The binder covered a surface of the bacterial molybdopterin synthase sulfur carrier subunit made up of strands, neighboring loops, the edge of a helix and the C-terminal tail. The design was a minibinder of 90 residues.

Target sequence: MSRIAARGMITVDVRFFAVLRERAGGERRRVELPGGSTVAALRAHLRERLPELPEGYAVAVGRAYAASEHVLEDGDEVALIPPVSGG

Starting binder sequence: MSDEEIVRRDLPKEVLRELIEEVLEEEFGGVVLSDEDIDEVIERLYKNREFINVYMELKEKGEPDLIKIYVRRQLIGLIRNVIEEIERRQ

In silico complex, binder last:
Amino acid sequence: MSRIAARGMITVDVRFFAVLRERAGGERRRVELPGGSTVAALRAHLRERLPELPEGYAVAVGRAYAASEHVLEDGDEVALIPPVSGG
Amino acid sequence: MSDEEIVRRDLPKEVLRELIEEVLEEEFGGVVLSDEDIDEVIERLYKNREFINVYMELKEKGEPDLIKIYVRRQLIGLIRNVIEEIERRQ
Repeated sequence: MSRIAARGMITVDVRFFAVLRERAGGERRRVELPGGSTVAALRAHLRERLPELPEGYAVAVGRAYAASEHVLEDGDEVALIPPVSGG
Repeated sequence: MSDEEIVRRDLPKEVLRELIEEVLEEEFGGVVLSDEDIDEVIERLYKNREFINVYMELKEKGEPDLIKIYVRRQLIGLIRNVIEEIERRQ
């Protein structure tokens, strides 16, 4: 069976820069997600709660790029890096 | 000193050429671009106002690792655009 800790909530500290900060209305947001949530789950959460955020931003956990499959842990600091401009 | 001048100082053409060659190898299967096309990628980065603004914010906040991630992703996008333009000319 799933462990209770895996089904509990985690909290990640999301940081926004540049256009993402403007669209999110702040530099930081604490986000609660179920234990075992991935970066993909975080993207879905933010799309639902902050629909004005552009898609295509990169996600860094700590100081490293994180793919959509990366599993988040409680207390992670997550930086959203603005999307690649079309230029 | 303008923000563009700061970016050119921090990321001189020699450094960016090396990064572009790494990206070409790692992300584009080792596609070869002429020196002129590489110079075009570099110049587009320096003239990209959005890039400069994001770069300067990350620099001000002391985020060198995020800067590295951001620069690399911008180069991937610019290289893709230049390659598509070359393909259209053929």

At the start, the binder's fourth and fifth helices lay across the target's nonpolar F17, A79, I81, P82 and V84. Around this patch, binder E57, K61 and E63 formed salt bridges with target R21, E27 and R15, respectively, and binder N48 hydrogen-bonded to S85 in the target's tail.

All structures and effects here were computed, with each outcome decided by a structure prediction model's interface score rather than by an assay. Each mutant carried one substitution and was compared with the template, the best design up to that point.

## Mutant 1: position 57

Changing E to Q at position 57, in the binder's fourth helix, had a strongly negative predicted effect. E57 had rested against target F17 and A18, hydrogen-bonded to the A18 backbone and formed a salt bridge with R21. The mutant could not be placed reliably on the target. Glutamine keeps roughly the shape of glutamate without its charge, which suggested that the charge mattered. The template was unchanged.

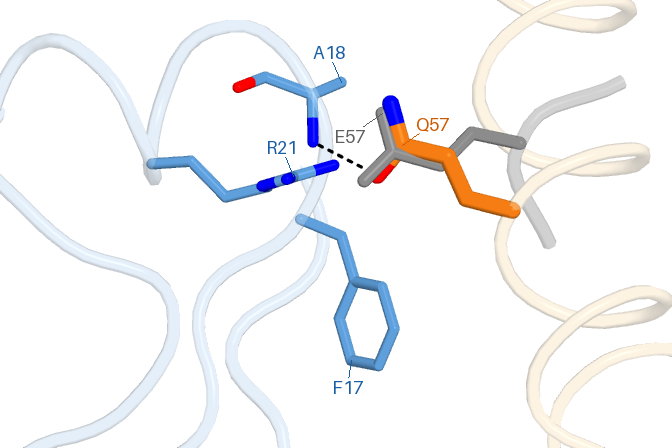
E to Q at binder position 57 near target F17, A18 and R21, with the old side chain in gray, the new one in orange and target residues in blue. Only one of the repeated predictions is pictured each time, with dashes for its possible hydrogen bonds; some don't hold up in repeat predictions, and the text doesn't count them.

## Mutant 2: position 63

With E to H at position 63, in the loop between the binder's fourth and fifth helices, computed binding went down sharply. E63 had been paired with target R15, and the model found no dependable arrangement for the mutant complex. Histidine is mostly uncharged at neutral pH and probably could not replace a carboxylate beside arginine. The substitution was dropped.

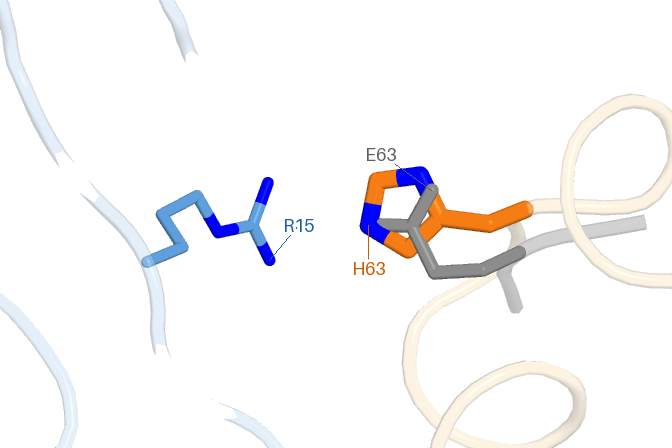
E to H at binder position 63, shown with target R15.

## Mutant 3: position 65

The substitution of D to E at position 65, in the binder's fifth helix, was computed to be favorable. D65 had lain against target R63. E65 only grazed that arginine, while binder L66 gained contact with it. The longer side chain kept the negative charge and may have let the neighboring leucine settle closer, although the contacts did not establish a cause. This mutant became the template.

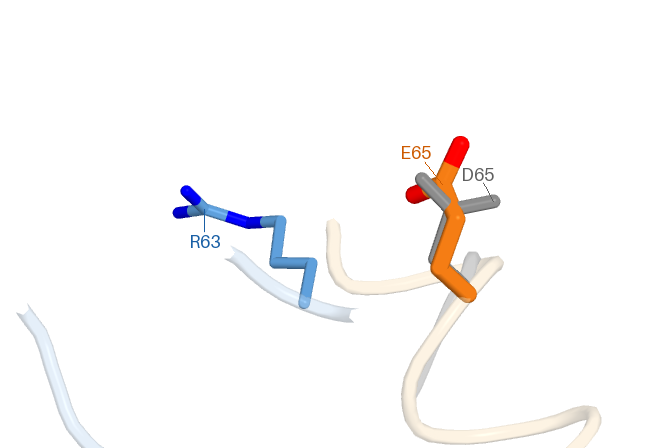
D to E at binder position 65, shown with target R63.

## Mutant 4: position 70

Y to W at position 70, in the fifth helix, was inferior by the score. Both aromatic side chains sat against target I81 and P82, so the contacts did not explain the decline. The larger indole may have fitted this surface less comfortably while reaching no new partner. Y70 stayed.

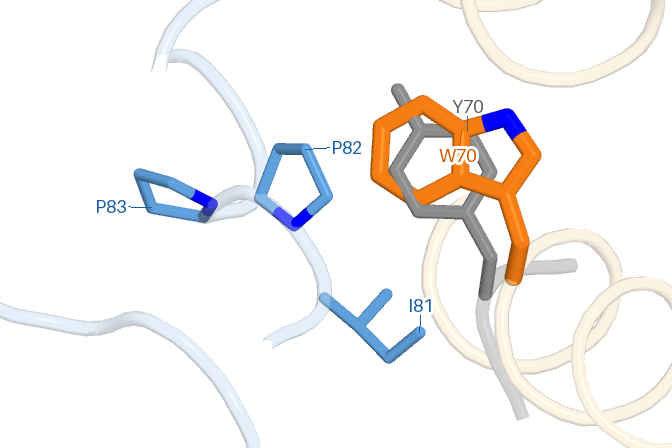
Y to W at binder position 70, shown with target I81, P82 and P83.

## Mutant 5: position 50

E to H at position 50, in the fourth helix, was predicted to be neutral. E50 had made no consistent contact with the target. H50 touched target S85, and binder Q74 gained a hydrogen bond to the backbone of that serine. These additions along the tail brought no clear advantage, and the template kept E50.

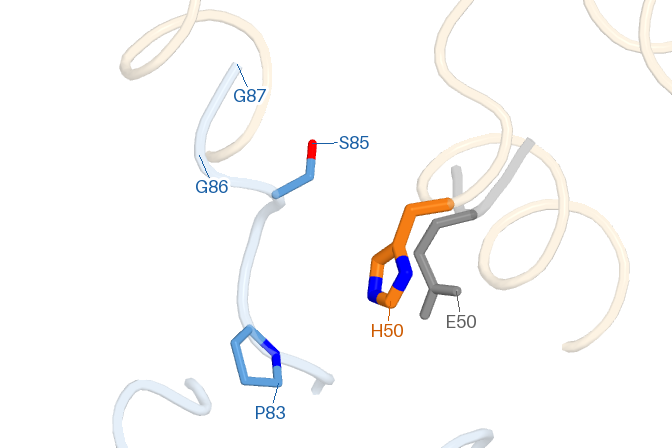
E to H at binder position 50, shown with target P83, S85, G86 and G87.

## Mutant 6: position 57

E to Q at position 57, now in the template carrying E65, was predicted to be highly deleterious. Here E57 had touched target F17, hydrogen-bonded to the A18 backbone and paired with R21. Once again the amide left the binder's placement uncertain. Seeing this in both backgrounds supported the inference that an acid was needed opposite R21, and E57 was retained.

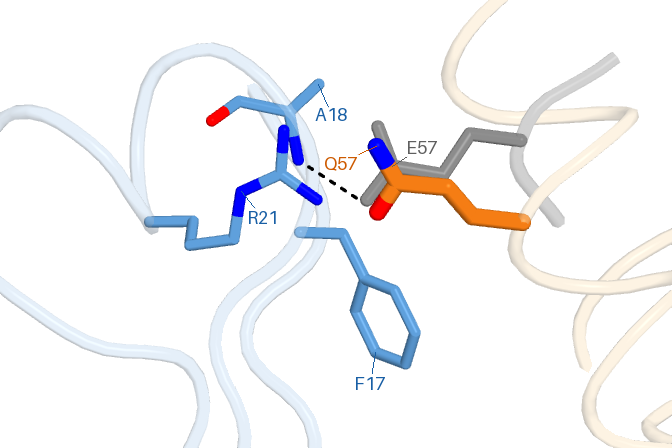
E to Q at binder position 57, shown with target F17, A18 and R21.

## Mutant 7: position 66

For L to F at position 66, in the fifth helix, the predicted effect was strongly negative. L66 had nestled among target F17, R63 and A79, whereas the mutant yielded no trustworthy complex. Both side chains are hydrophobic, so size or shape was the likelier problem: a rigid ring may not have fitted the space that held leucine. The template kept L66.

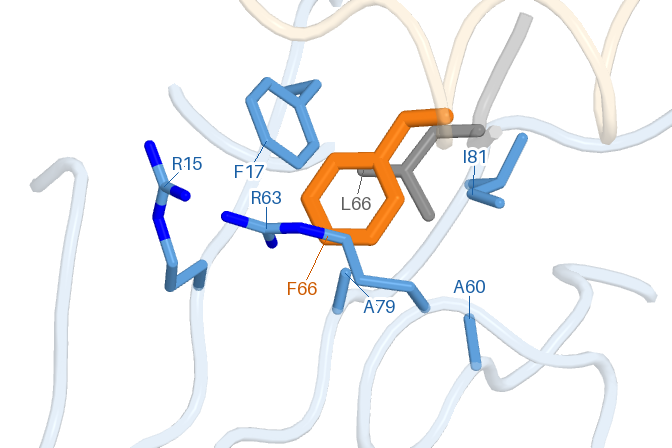
L to F at binder position 66, shown with target R15, F17, A60, R63, A79 and I81.

## Mutant 8: position 65

Computed binding fell steeply with E to R at position 65. The glutamate had made only glancing contact with target R63, and the new arginine lay directly against it. That closer contact brought positive charges together, so repulsion was a plausible cause. It also fitted the better showing of both aspartate and glutamate here. E65 remained.

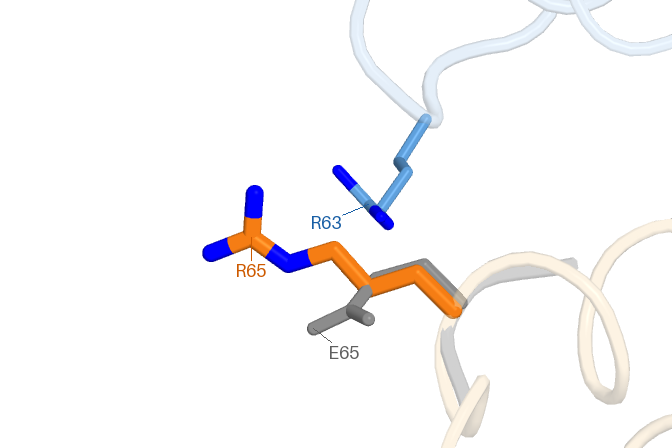
E to R at binder position 65, shown with target R63.

## Mutant 9: position 63

E to K at position 63 was computed to be very unfavorable. In this template, binder E63 formed salt bridges with both R15 and R63 of the target. With lysine, the model could not settle on a binding mode. Reversing the charge would be expected to turn attraction to these arginines into repulsion. The mutant was set aside.

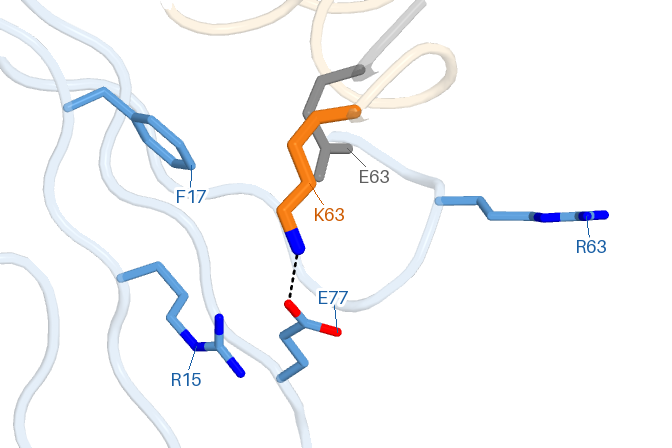
E to K at binder position 63, shown with target R15, F17, R63 and E77.

## Mutant 10: position 63

The mutant with E to I at position 63 was far inferior by the score. It gave up the carboxylate that had bridged target R15 and R63, and its position on the target was unresolved. Isoleucine brings no positive charge, so repulsion alone could not account for the results here. Histidine, lysine and isoleucine all lacked the negative charge, which was probably the common cause. E63 was kept.

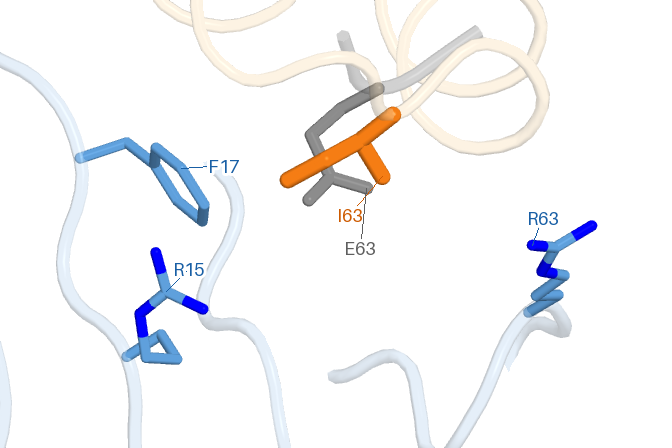
E to I at binder position 63, shown with target R15, F17 and R63.

## Mutant 11: position 58

L to F at position 58, in the fourth helix, was predicted to be beneficial. L58 had reached only target F17, while F58 extended to I81 and P82 as well. The ring probably filled more of this nonpolar patch. Binder K61 also came near the like-charged target R21, but any cost was apparently outweighed. The mutant, carrying F58 and E65, became the template.

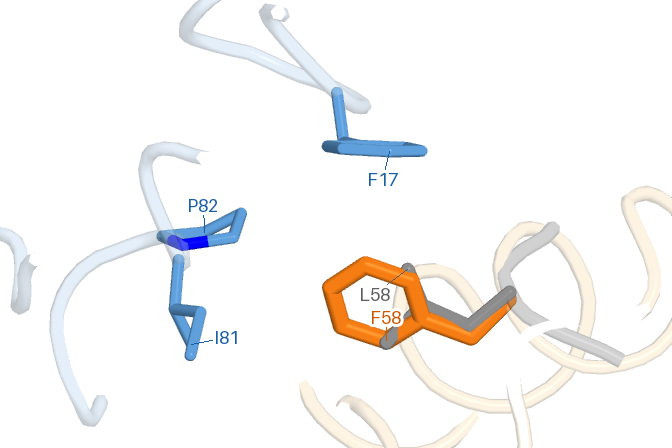
L to F at binder position 58, shown with target F17, I81 and P82.

## Mutant 12: position 74

Computed binding was essentially unchanged by Q to M at position 74, in the fifth helix. Either side chain leaned on target V84. Binder Y70 gained contact with that valine, but binder N48 lost its hydrogen bond to target S85, and binder E50 lost a contact it had by then made with the same serine. The gain and losses may have offset each other. Q74 stayed in the template.

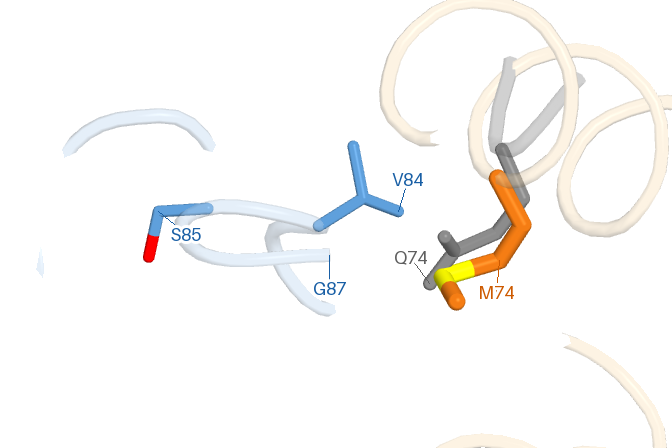
Q to M at binder position 74, shown with target V84, S85 and G87.

## Mutant 13: position 77

With G to L at position 77, in the fifth helix, computed binding went up. Glycine had no stable contact with the target, whereas leucine lay against V84 and S85. Binder Y70 also reached target V84, and binder L78 met G86. The hydrogen bond from binder N48 shifted to the S85 backbone, and binder E50 lost contact with that serine. Leucine probably gave the tail a surface to rest on, and it also favors a helix more than glycine does. L77 was carried forward in the new template.

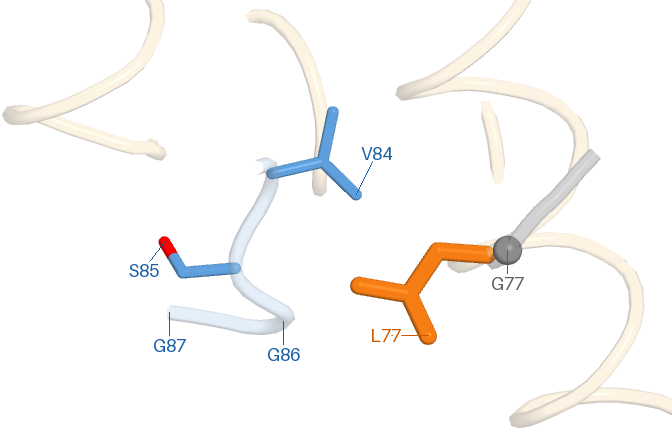
G to L at binder position 77, shown with target V84, S85, G86 and G87.

## Mutant 14: position 57

E to Y at position 57 proved markedly unfavorable in the computation. The glutamate had still been touching target F17, bonding to the A18 backbone and pairing with R21. No reliable complex emerged with tyrosine. An aromatic ring can stack with phenylalanine or arginine, but tyrosine, like glutamine, lacks the charge this site appeared to need. The template was left as it was.

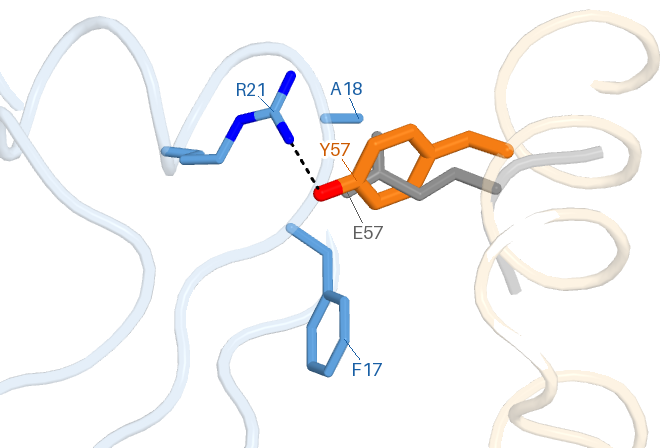
E to Y at binder position 57, shown with target F17, A18 and R21.

## Mutant 15: position 58

The predicted effect of F to A at position 58 was severely negative. Where the ring had spanned target F17, I81 and P82, alanine only brushed F17. A methyl group probably left much of the hydrophobic patch unfilled, and F58 was retained.

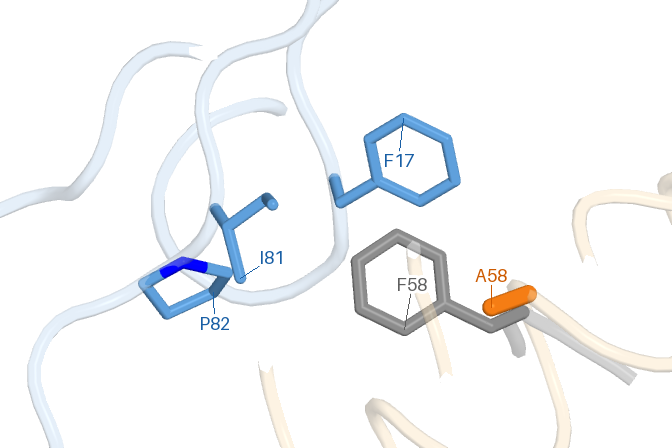
F to A at binder position 58, shown with target F17, I81 and P82.

## Mutant 16: position 58

F to V at position 58 was predicted to be strongly deleterious. Valine held the contact with target F17 but lost I81 and P82. Taken with leucine and alanine, this suggested that hydrophobic character alone was insufficient and that reach mattered. Valine's branching near the backbone also suits a helix poorly. The template kept F58.

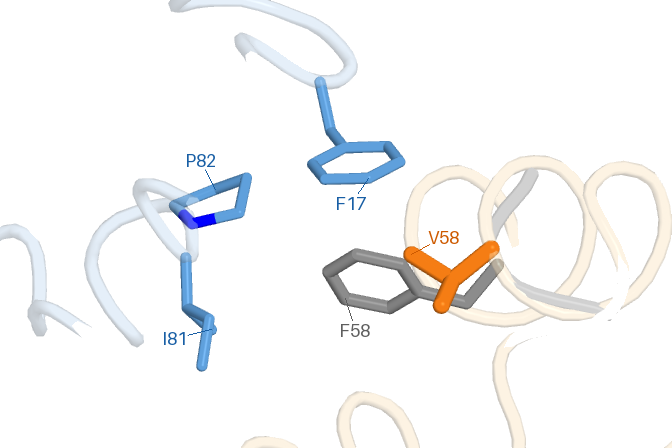
F to V at binder position 58, shown with target F17, I81 and P82.

## Mutant 17: position 77

L to F at position 77 was about level with the template by the score. F77 kept leucine's contacts with target V84 and S85 and added G86, while binder N48 reached G87. However, binder Y70 lost target V84, and binder L78 lost G86. The larger residue seemed to redistribute contacts along the tail without net benefit, so L77 stayed.

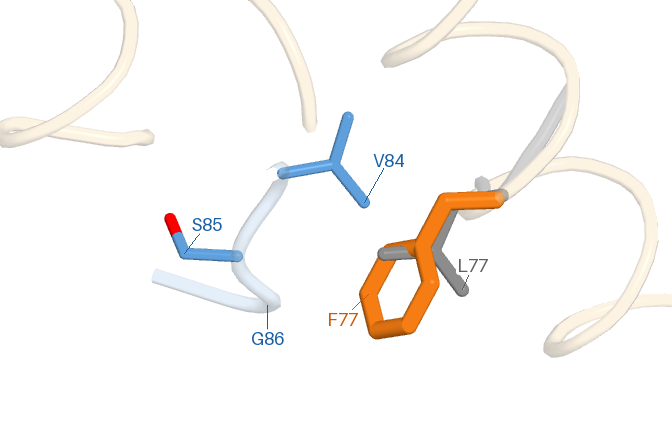
L to F at binder position 77, shown with target V84, S85 and G86.

## The resulting design

The best design overall was mutant 13, which combined D to E at position 65, L to F at position 58 and G to L at position 77. It was far superior to the starting binder by the score, and its interface was predicted with confidence.

Final binder sequence: MSDEEIVRRDLPKEVLRELIEEVLEEEFGGVVLSDEDIDEVIERLYKNREFINVYMEFKEKGEPELIKIYVRRQLILLIRNVIEEIERRQ

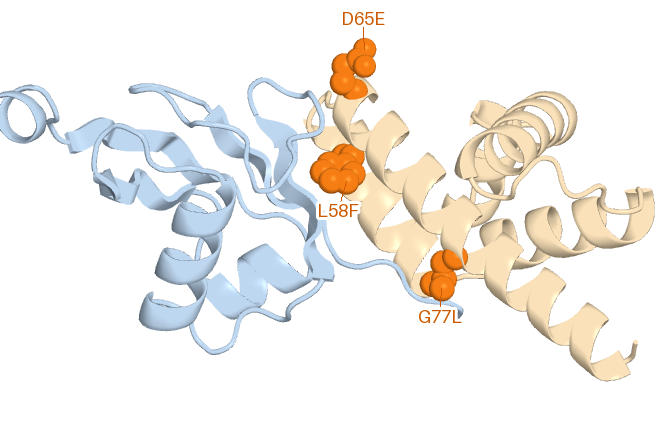
The whole final complex, with the target in pale blue, the binder in pale orange and the side chains that differ from the start as orange spheres.

## What the predictions favored on this target

The predictions favored a closely fitted hydrophobic center. Binder position 58 did best with phenylalanine, which spanned target F17, I81 and P82, and small side chains there were heavily penalized. Extra bulk did not help everywhere: leucine was preferred to phenylalanine at binder position 66, and tyrosine to tryptophan at 70. Binder V54, K61, I69 and R73 also contacted the target but were never varied.

Around that center, the predictions favored acids facing the target's arginines: binder E57 opposite R21, binder E63 between R15 and R63, and glutamate over aspartate at binder position 65, near target R63. The changes to avoid were removing the negative charge at 57 or 63 and placing a positive one at 63 or 65.

Along the target's tail, the predictions favored a substantial hydrophobic side chain over glycine at binder position 77, with leucine sufficient and phenylalanine about equal. Histidine at binder position 50 and methionine at 74 were tolerated but offered no computed gain.